Designing a minibinder for a bacterial DUF4440 protein

How does a small protein grip a surface where oily side chains, charges and exposed backbone lie side by side? This site on a bacterial DUF4440 domain-containing protein mixes aromatic residues with loops bearing prolines, aspartates and lysine. A binder has to cover the nonpolar parts while giving partners to the polar groups it takes away from water.

The target sequence: MEVSKSSSKGQENEVRELYQKVIDGWNKRSADAMAEPFAEDGELIGFDGSQVIGKEEIISHLQPIFADHPTAPFVTKVKNVHLLSPEVAVLRAIAGMVPPGKSDIDPKVNTHHTLIAVKRDGKWQAVLFQNTPAQFHGRPELVQQMTEELRELL

The starting binder, 93 residues long: GLSAALRLALGDPEARAAWDRFKRYERSRELLERFFSAIEVRSEEDLEALKGFLRNLGAGDYEKALAVIYANPNLRKVMEEFEDEFFITILTP

Predicted starting complex, target first:
Amino acid sequence: MEVSKSSSKGQENEVRELYQKVIDGWNKRSADAMAEPFAEDGELIGFDGSQVIGKEEIISHLQPIFADHPTAPFVTKVKNVHLLSPEVAVLRAIAGMVPPGKSDIDPKVNTHHTLIAVKRDGKWQAVLFQNTPAQFHGRPELVQQMTEELRELL
Amino acid sequence: GLSAALRLALGDPEARAAWDRFKRYERSRELLERFFSAIEVRSEEDLEALKGFLRNLGAGDYEKALAVIYANPNLRKVMEEFEDEFFITILTP
Repeated sequence: MEVSKSSSKGQENEVRELYQKVIDGWNKRSADAMAEPFAEDGELIGFDGSQVIGKEEIISHLQPIFADHPTAPFVTKVKNVHLLSPEVAVLRAIAGMVPPGKSDIDPKVNTHHTLIAVKRDGKWQAVLFQNTPAQFHGRPELVQQMTEELRELL
Repeated sequence: GLSAALRLALGDPEARAAWDRFKRYERSRELLERFFSAIEVRSEEDLEALKGFLRNLGAGDYEKALAVIYANPNLRKVMEEFEDEFFITILTP
């Protein structure tokens, strides 16, 4: 369509890197690091359905969680990055966890991750990160498919 | 009111400190209350395992926390019913 799409693969990689920063922050249990990729008006929706709006609010939400809970790291796989426009992207990933002392993905905490990113002043920022439980009520074949895909990353 | 098992375990200062932190999170508090309510303390070994469970959770050692319960014959079947919920609630709050 236009010359700006000539760098779309580069933009997609920048959005992947943005997502990885969010995941790395969770995995090293750093509220500041996890929130850094968010826009000032960015939003986090957690596994428990909690909704937190604002980068400073995300930090305030995460700090006591990391201080008080032995949170487990994510194992993640980016499924796609879709540039809706030169300045708006949607990233989809799947995620799971290996419980401490175990060697395998626990399907009960498998999730879909959605990251919506916008480019502002030449910088990609997360405006939404949503961690959606992938329970697949009554569909064990879907649970198994996601679990097997995540296992390949171990 | 707290269950009898939980009240006994909170006699340990480190277990109490862990409880005080977790109870600030409604889902963690509810889970711990339900787990302890499902337990009848029948021995000193039961009580020491419950104290050890809370101490290790508070220290961030989830694996050791589960291990002290699973090593206790009276308590391990209760934990088998709760383990998935502990993982979800405590490690992914």

All structures and binding effects described here come from computation, not measurement. Each candidate is made from the best design so far, called the template.

1. What does Glu63→Arg/Leu91→Pro do? It is predicted to destabilize the complex. In the template both residues touch target Pro100, and Leu91 makes a backbone hydrogen bond to target Ala72. Proline lacks an amide hydrogen and may distort this helical segment, but the candidate cannot be placed reliably, and neither replacement can be singled out.

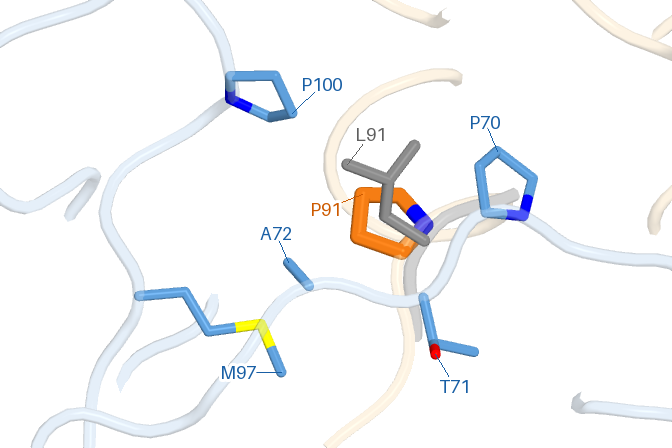
Leu91→Pro laid onto the template's pose near target Pro70, Ala72 and Pro100, with the old side chain gray, the new one orange and target residues blue. Here and below, any dashes link polar atoms that lie close in one sampled model; only those that persist from model to model count as bonds in the text.

2. How does Glu83→Trp/Ile90→Tyr fare? It comes out behind in the prediction. From the binder's last helix, Glu83 forms a salt bridge with target Lys102, while Ile90 rests on target His69 and Pro70. Lost charge or added bulk could be responsible, though the new arrangement is uncertain.

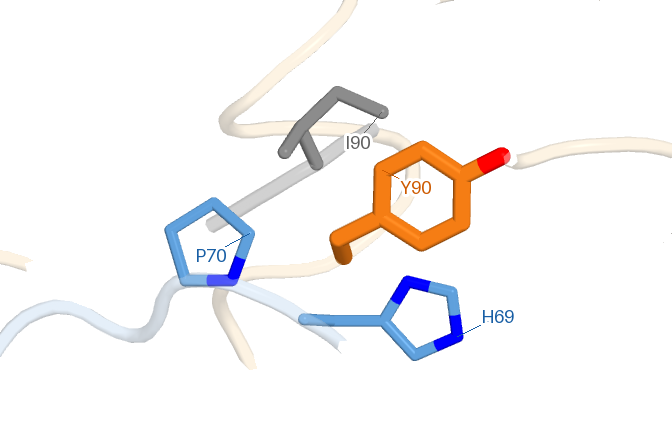
Ile90→Tyr beside target His69 and Pro70.

3. What about Tyr62→Asn, in the fifth helix? The calculation disfavors it. Tyrosine lies against target Pro100, and aromatic rings pair well with proline. Small, polar asparagine probably cannot supply that surface, although the model gives no dependable structure to check.

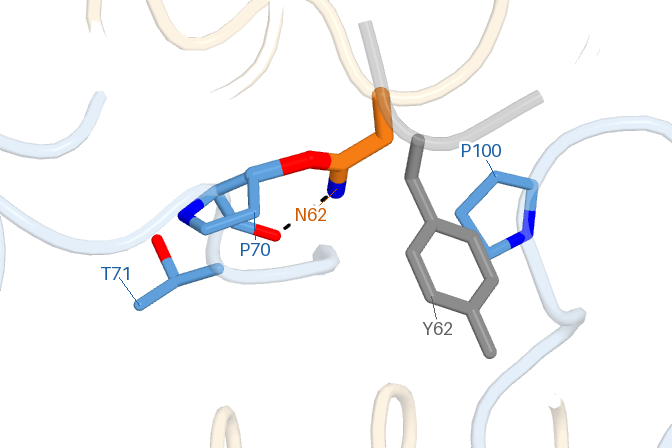
Tyr62→Asn near target Pro70, Thr71 and Pro100.

4. What happens with Tyr25→His, in a binder loop? This candidate is more likely to bind, by the model, and becomes the template. Histidine gives up tyrosine's hydrogen bond to the backbone of target Pro64, but keeps the one to Asp68 and the packing against Pro64, Asp68 and His69. It also touches target Ile65, suggesting that the smaller ring settles in more comfortably.

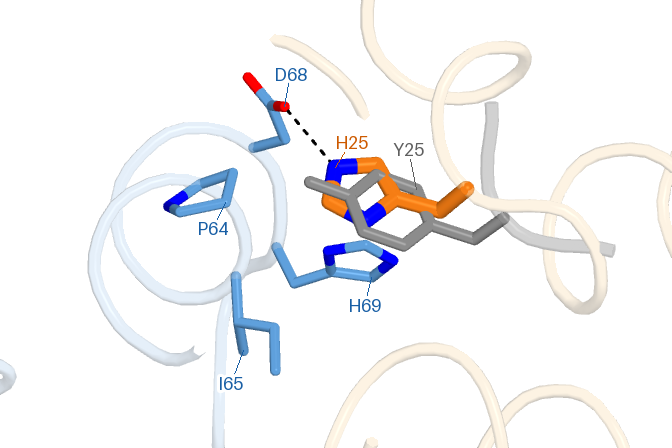
Tyr25→His among target Pro64, Ile65, Asp68 and His69.

5. Where does Tyr62→Met/Phe87→Glu land? Behind the template, in the prediction. Methionine loses tyrosine's hold on target Pro100. Glutamate trades phenylalanine's packing against target Met97, Pro99, Asp106 and Val109 for a salt bridge to Lys108, close to the like charge of Asp106. The bridge apparently cannot repay the combined losses.

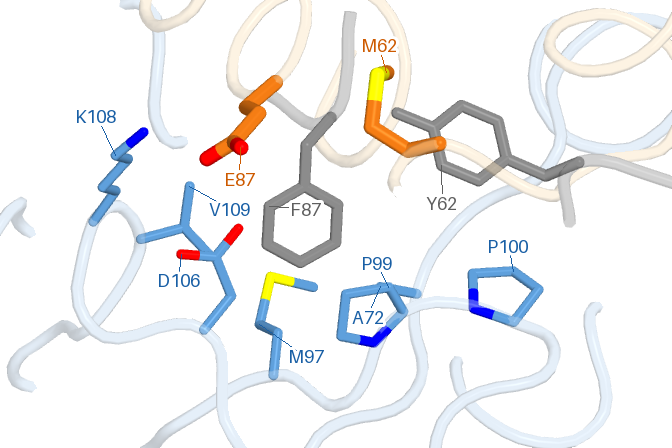
Phe87→Glu and Tyr62→Met with target Met97, Pro99, Pro100, Asp106, Lys108 and Val109.

6. And Phe87→Ile on its own? It is predicted to destabilize the complex. Isoleucine only grazes target Asp106 and Val109 and no longer reaches Met97 or Pro99, while binder His25 loses its hydrogen bond to target Asp68. Being nonpolar seems insufficient here without the reach of the ring.

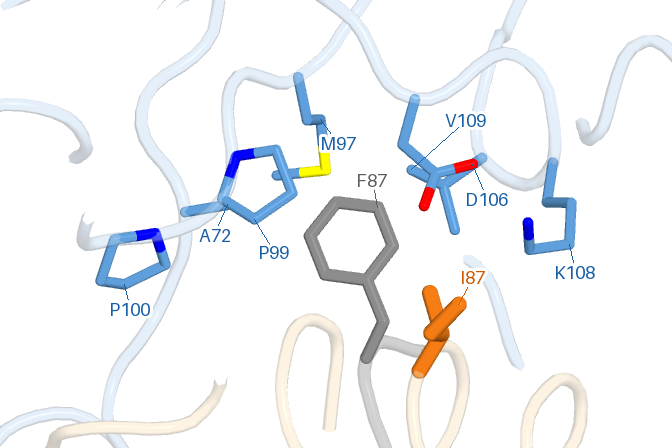
Phe87→Ile facing target Met97, Pro99, Asp106 and Val109.

7. What follows from Arg21→Asn/Glu83→Lys? The calculation strongly disfavors it and finds no trustworthy placement. The template's Arg21 and Glu83 form salt bridges with target Asp68 and Lys102, respectively. Neutralizing one charge and reversing the other plausibly removes both attractions.

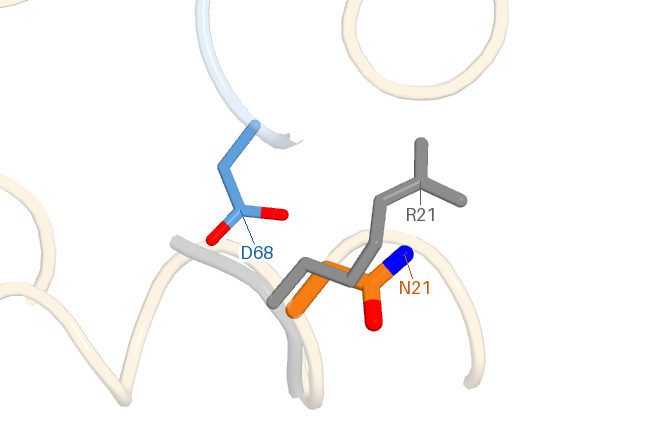
Arg21→Asn next to target Asp68.

8. How does the model judge Gly60→Leu/Pro93→Phe? The pair is predicted to stabilize the complex, and both are carried forward. Loop residue Gly60 hardly reaches target Pro70, whereas leucine covers Asp68, His69 and Pro70. At the binder's tip, phenylalanine keeps proline's contacts with target Ile65 and His69, leaves Thr71, and adds packing against Trp26 and a backbone hydrogen bond with Phe47. Either replacement may help by burying more surface.

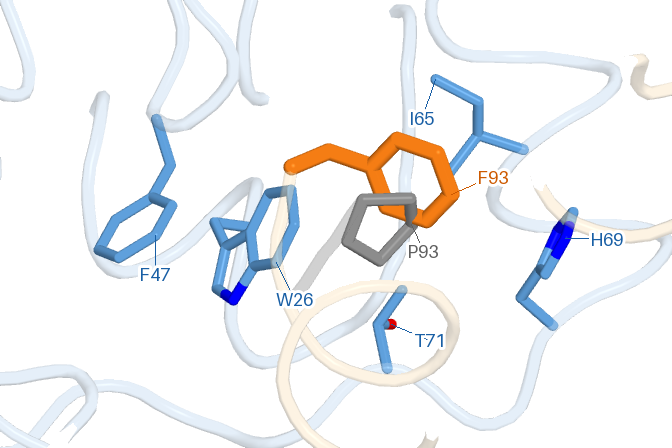
Pro93→Phe among target Trp26, Phe47, Ile65 and His69.

9. What comes of Ser28→Met/Phe93→Ile? It is far less likely to bind, by the model. Methionine cannot reproduce serine's hydrogen bond to target His69, and isoleucine lacks the ring that meets target Trp26. With no reliable structure, either loss remains a possible cause.

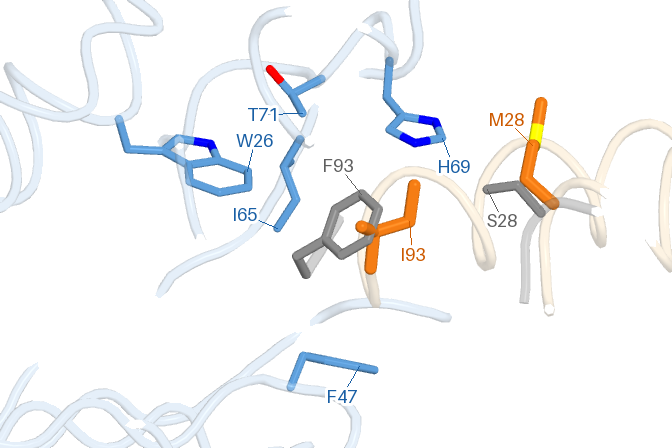
Phe93→Ile and Ser28→Met with target Trp26, Phe47, Ile65 and His69.

10. What does the reversal His25→Tyr do in this template? The prediction is essentially level, and histidine stays. Tyrosine regains its hydrogen bond to the backbone of target Pro64, and both rings bond to target Asp68. An extra hydrogen bond need not bring a net gain.

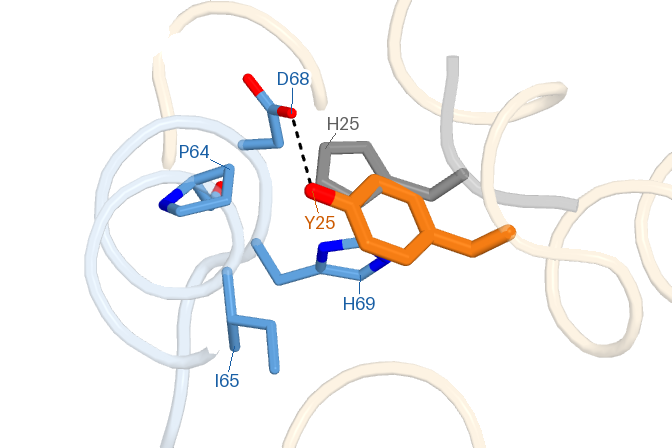
His25→Tyr beside target Pro64, Ile65, Asp68 and His69.

11. How about Arg24→Phe/Leu60→Phe? It comes out behind in the prediction. Binder position 24 loses its salt bridge to target Asp68 and finds no lasting partner. Phe60 keeps leucine's contacts and adds target Arg29 and Ala67, so the lost bridge may outweigh the wider coverage, or the ring may fit less well.

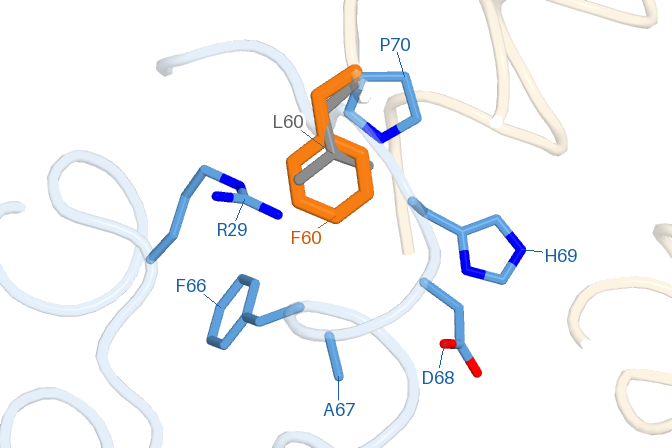
Leu60→Phe near target Arg29, Ala67, Asp68, His69 and Pro70.

12. What is the effect of Arg27→Gln/Leu60→Glu? It is predicted to destabilize the complex greatly, leaving the binder's position unresolved. Glutamine removes the charge that pairs with target Asp48, and glutamate puts an acid where leucine touches target Asp68. Both plausibly work against this acidic surface.

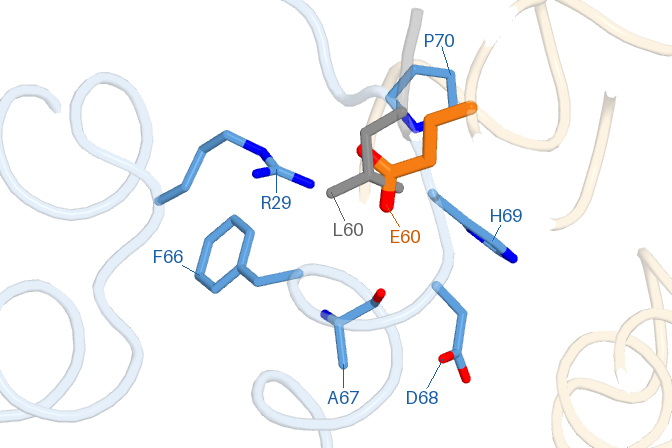
Leu60→Glu near target Asp68, His69 and Pro70.

13. What does Ile90→Leu bring? The calculation strongly favors it, and it joins the template. Both isomers lie against target His69 and Pro70, but the binder's tail shifts. Its Thr92 moves from target Val109 to Phe47, and its Phe93 leaves target Ile65 and gains Phe129 and Asn131. Leucine branches farther from the backbone and suits helices better, which may let the tail seat more deeply.

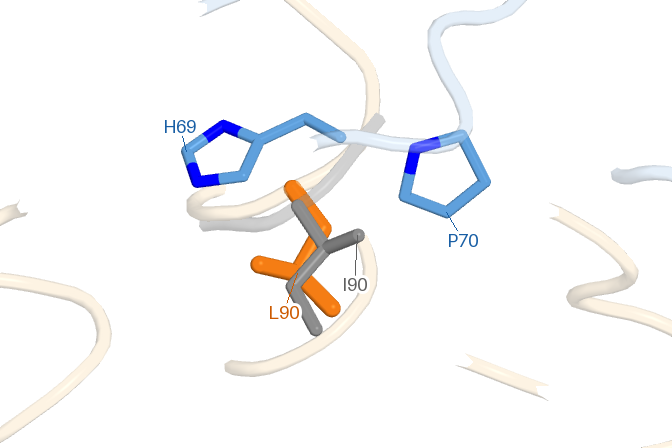
Ile90→Leu against target His69 and Pro70.

14. With binder Leu90 in place, how does His25→Tyr fare? It is less likely to bind, by the model. Tyrosine bonds to the backbone of target Pro64 but loses histidine's Ile65 contact and Asp68 hydrogen bond. Binder Phe93 also slips from target Met34 and Leu44 toward Ile65. The preference at position 25 seems to depend on the surrounding interface.

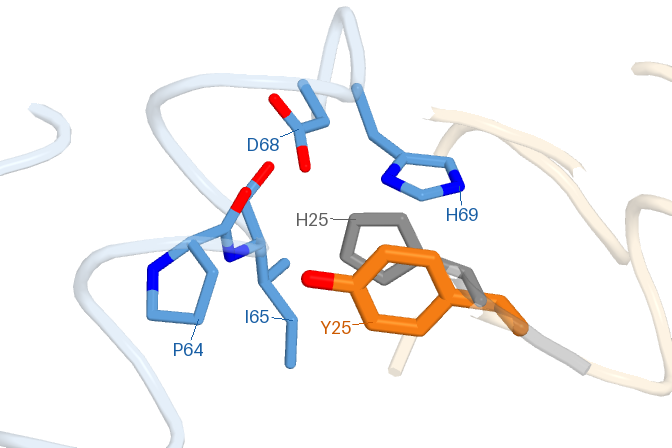
His25→Tyr with target Pro64, Ile65, Asp68 and His69.

15. Where does Leu60→Trp/Leu90→Phe come out? Far behind in the prediction. Both rings keep the leucines' partners, and tryptophan adds target Ala67, while binder Phe22 and Tyr62 lose contact with target His69 and Pro70, respectively. Crowding is possible, but the contacts alone do not explain so large a drop.

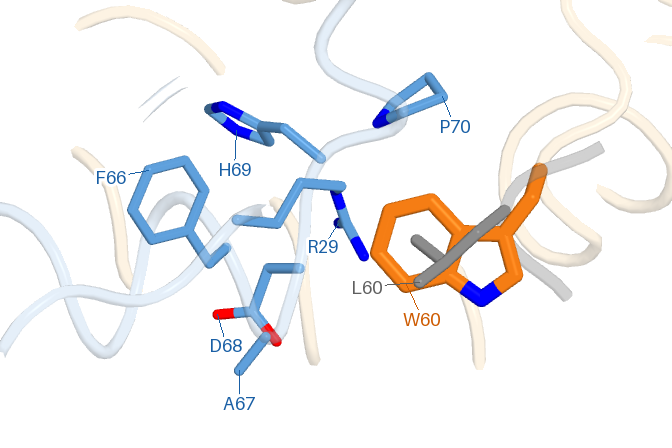
Leu60→Trp beside target Ala67, Asp68, His69 and Pro70.

16. What about Glu26→Pro/Ser28→Asp, in the third helix? The pair comes out ahead in the prediction and is kept. Aspartate preserves serine's hydrogen bond to target His69 and also packs against it, while position 26 has no persistent target contact before or after. Binder Phe22 and His25 let go of target His69, and binder Arg24 loses its bridge to target Asp68. Proline and aspartate both suit the start of a helix, so either might help by steadying the binder.

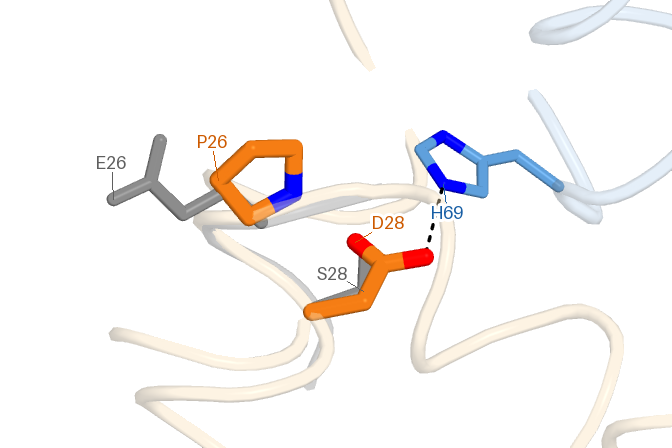
Ser28→Asp and Glu26→Pro with target His69.

That last candidate is the best overall. It carries Tyr25→His/Glu26→Pro/Ser28→Asp/Gly60→Leu/Ile90→Leu/Pro93→Phe and comes out far ahead of the start in the prediction, with a confidently modelled interface.

Its sequence: GLSAALRLALGDPEARAAWDRFKRHPRDRELLERFFSAIEVRSEEDLEALKGFLRNLGALDYEKALAVIYANPNLRKVMEEFEDEFFITLLTF

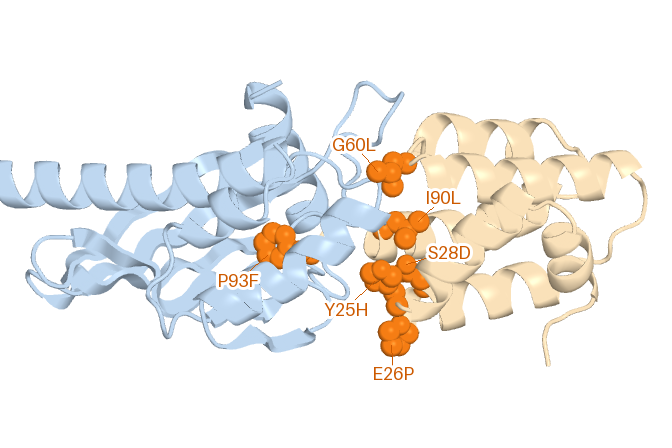
The final complex, with the target pale blue, the binder pale orange and side chains that differ from the start as orange spheres.

What does this target want? The predictions favor a nonpolar face along the binder's last helix and tail. Phe87 spans target Met97, Pro99 and Val109, Leu91 bonds to the backbone of target Ala72, and Phe93 nestles among target Trp26, Met34, Leu44, Phe74 and Phe129. Against target His69 and Pro70, they favor leucines at binder positions 60 and 90, with Leu90 the clearest single gain and the ring of Tyr62 alongside.

Around that core, the favored binder offers Arg27 to target Asp48, Arg21 and His25 to target Asp68, and a small hydrogen-bonding residue at position 28 to target His69. The calculations argue against trading the rings at binder positions 62 and 87 for smaller side chains. More tentatively, since these replacements come in pairs, they disfavor removing salt bridges, placing acids at 60 or 87, putting proline at 91, and loading 60 and 90 with aromatic bulk.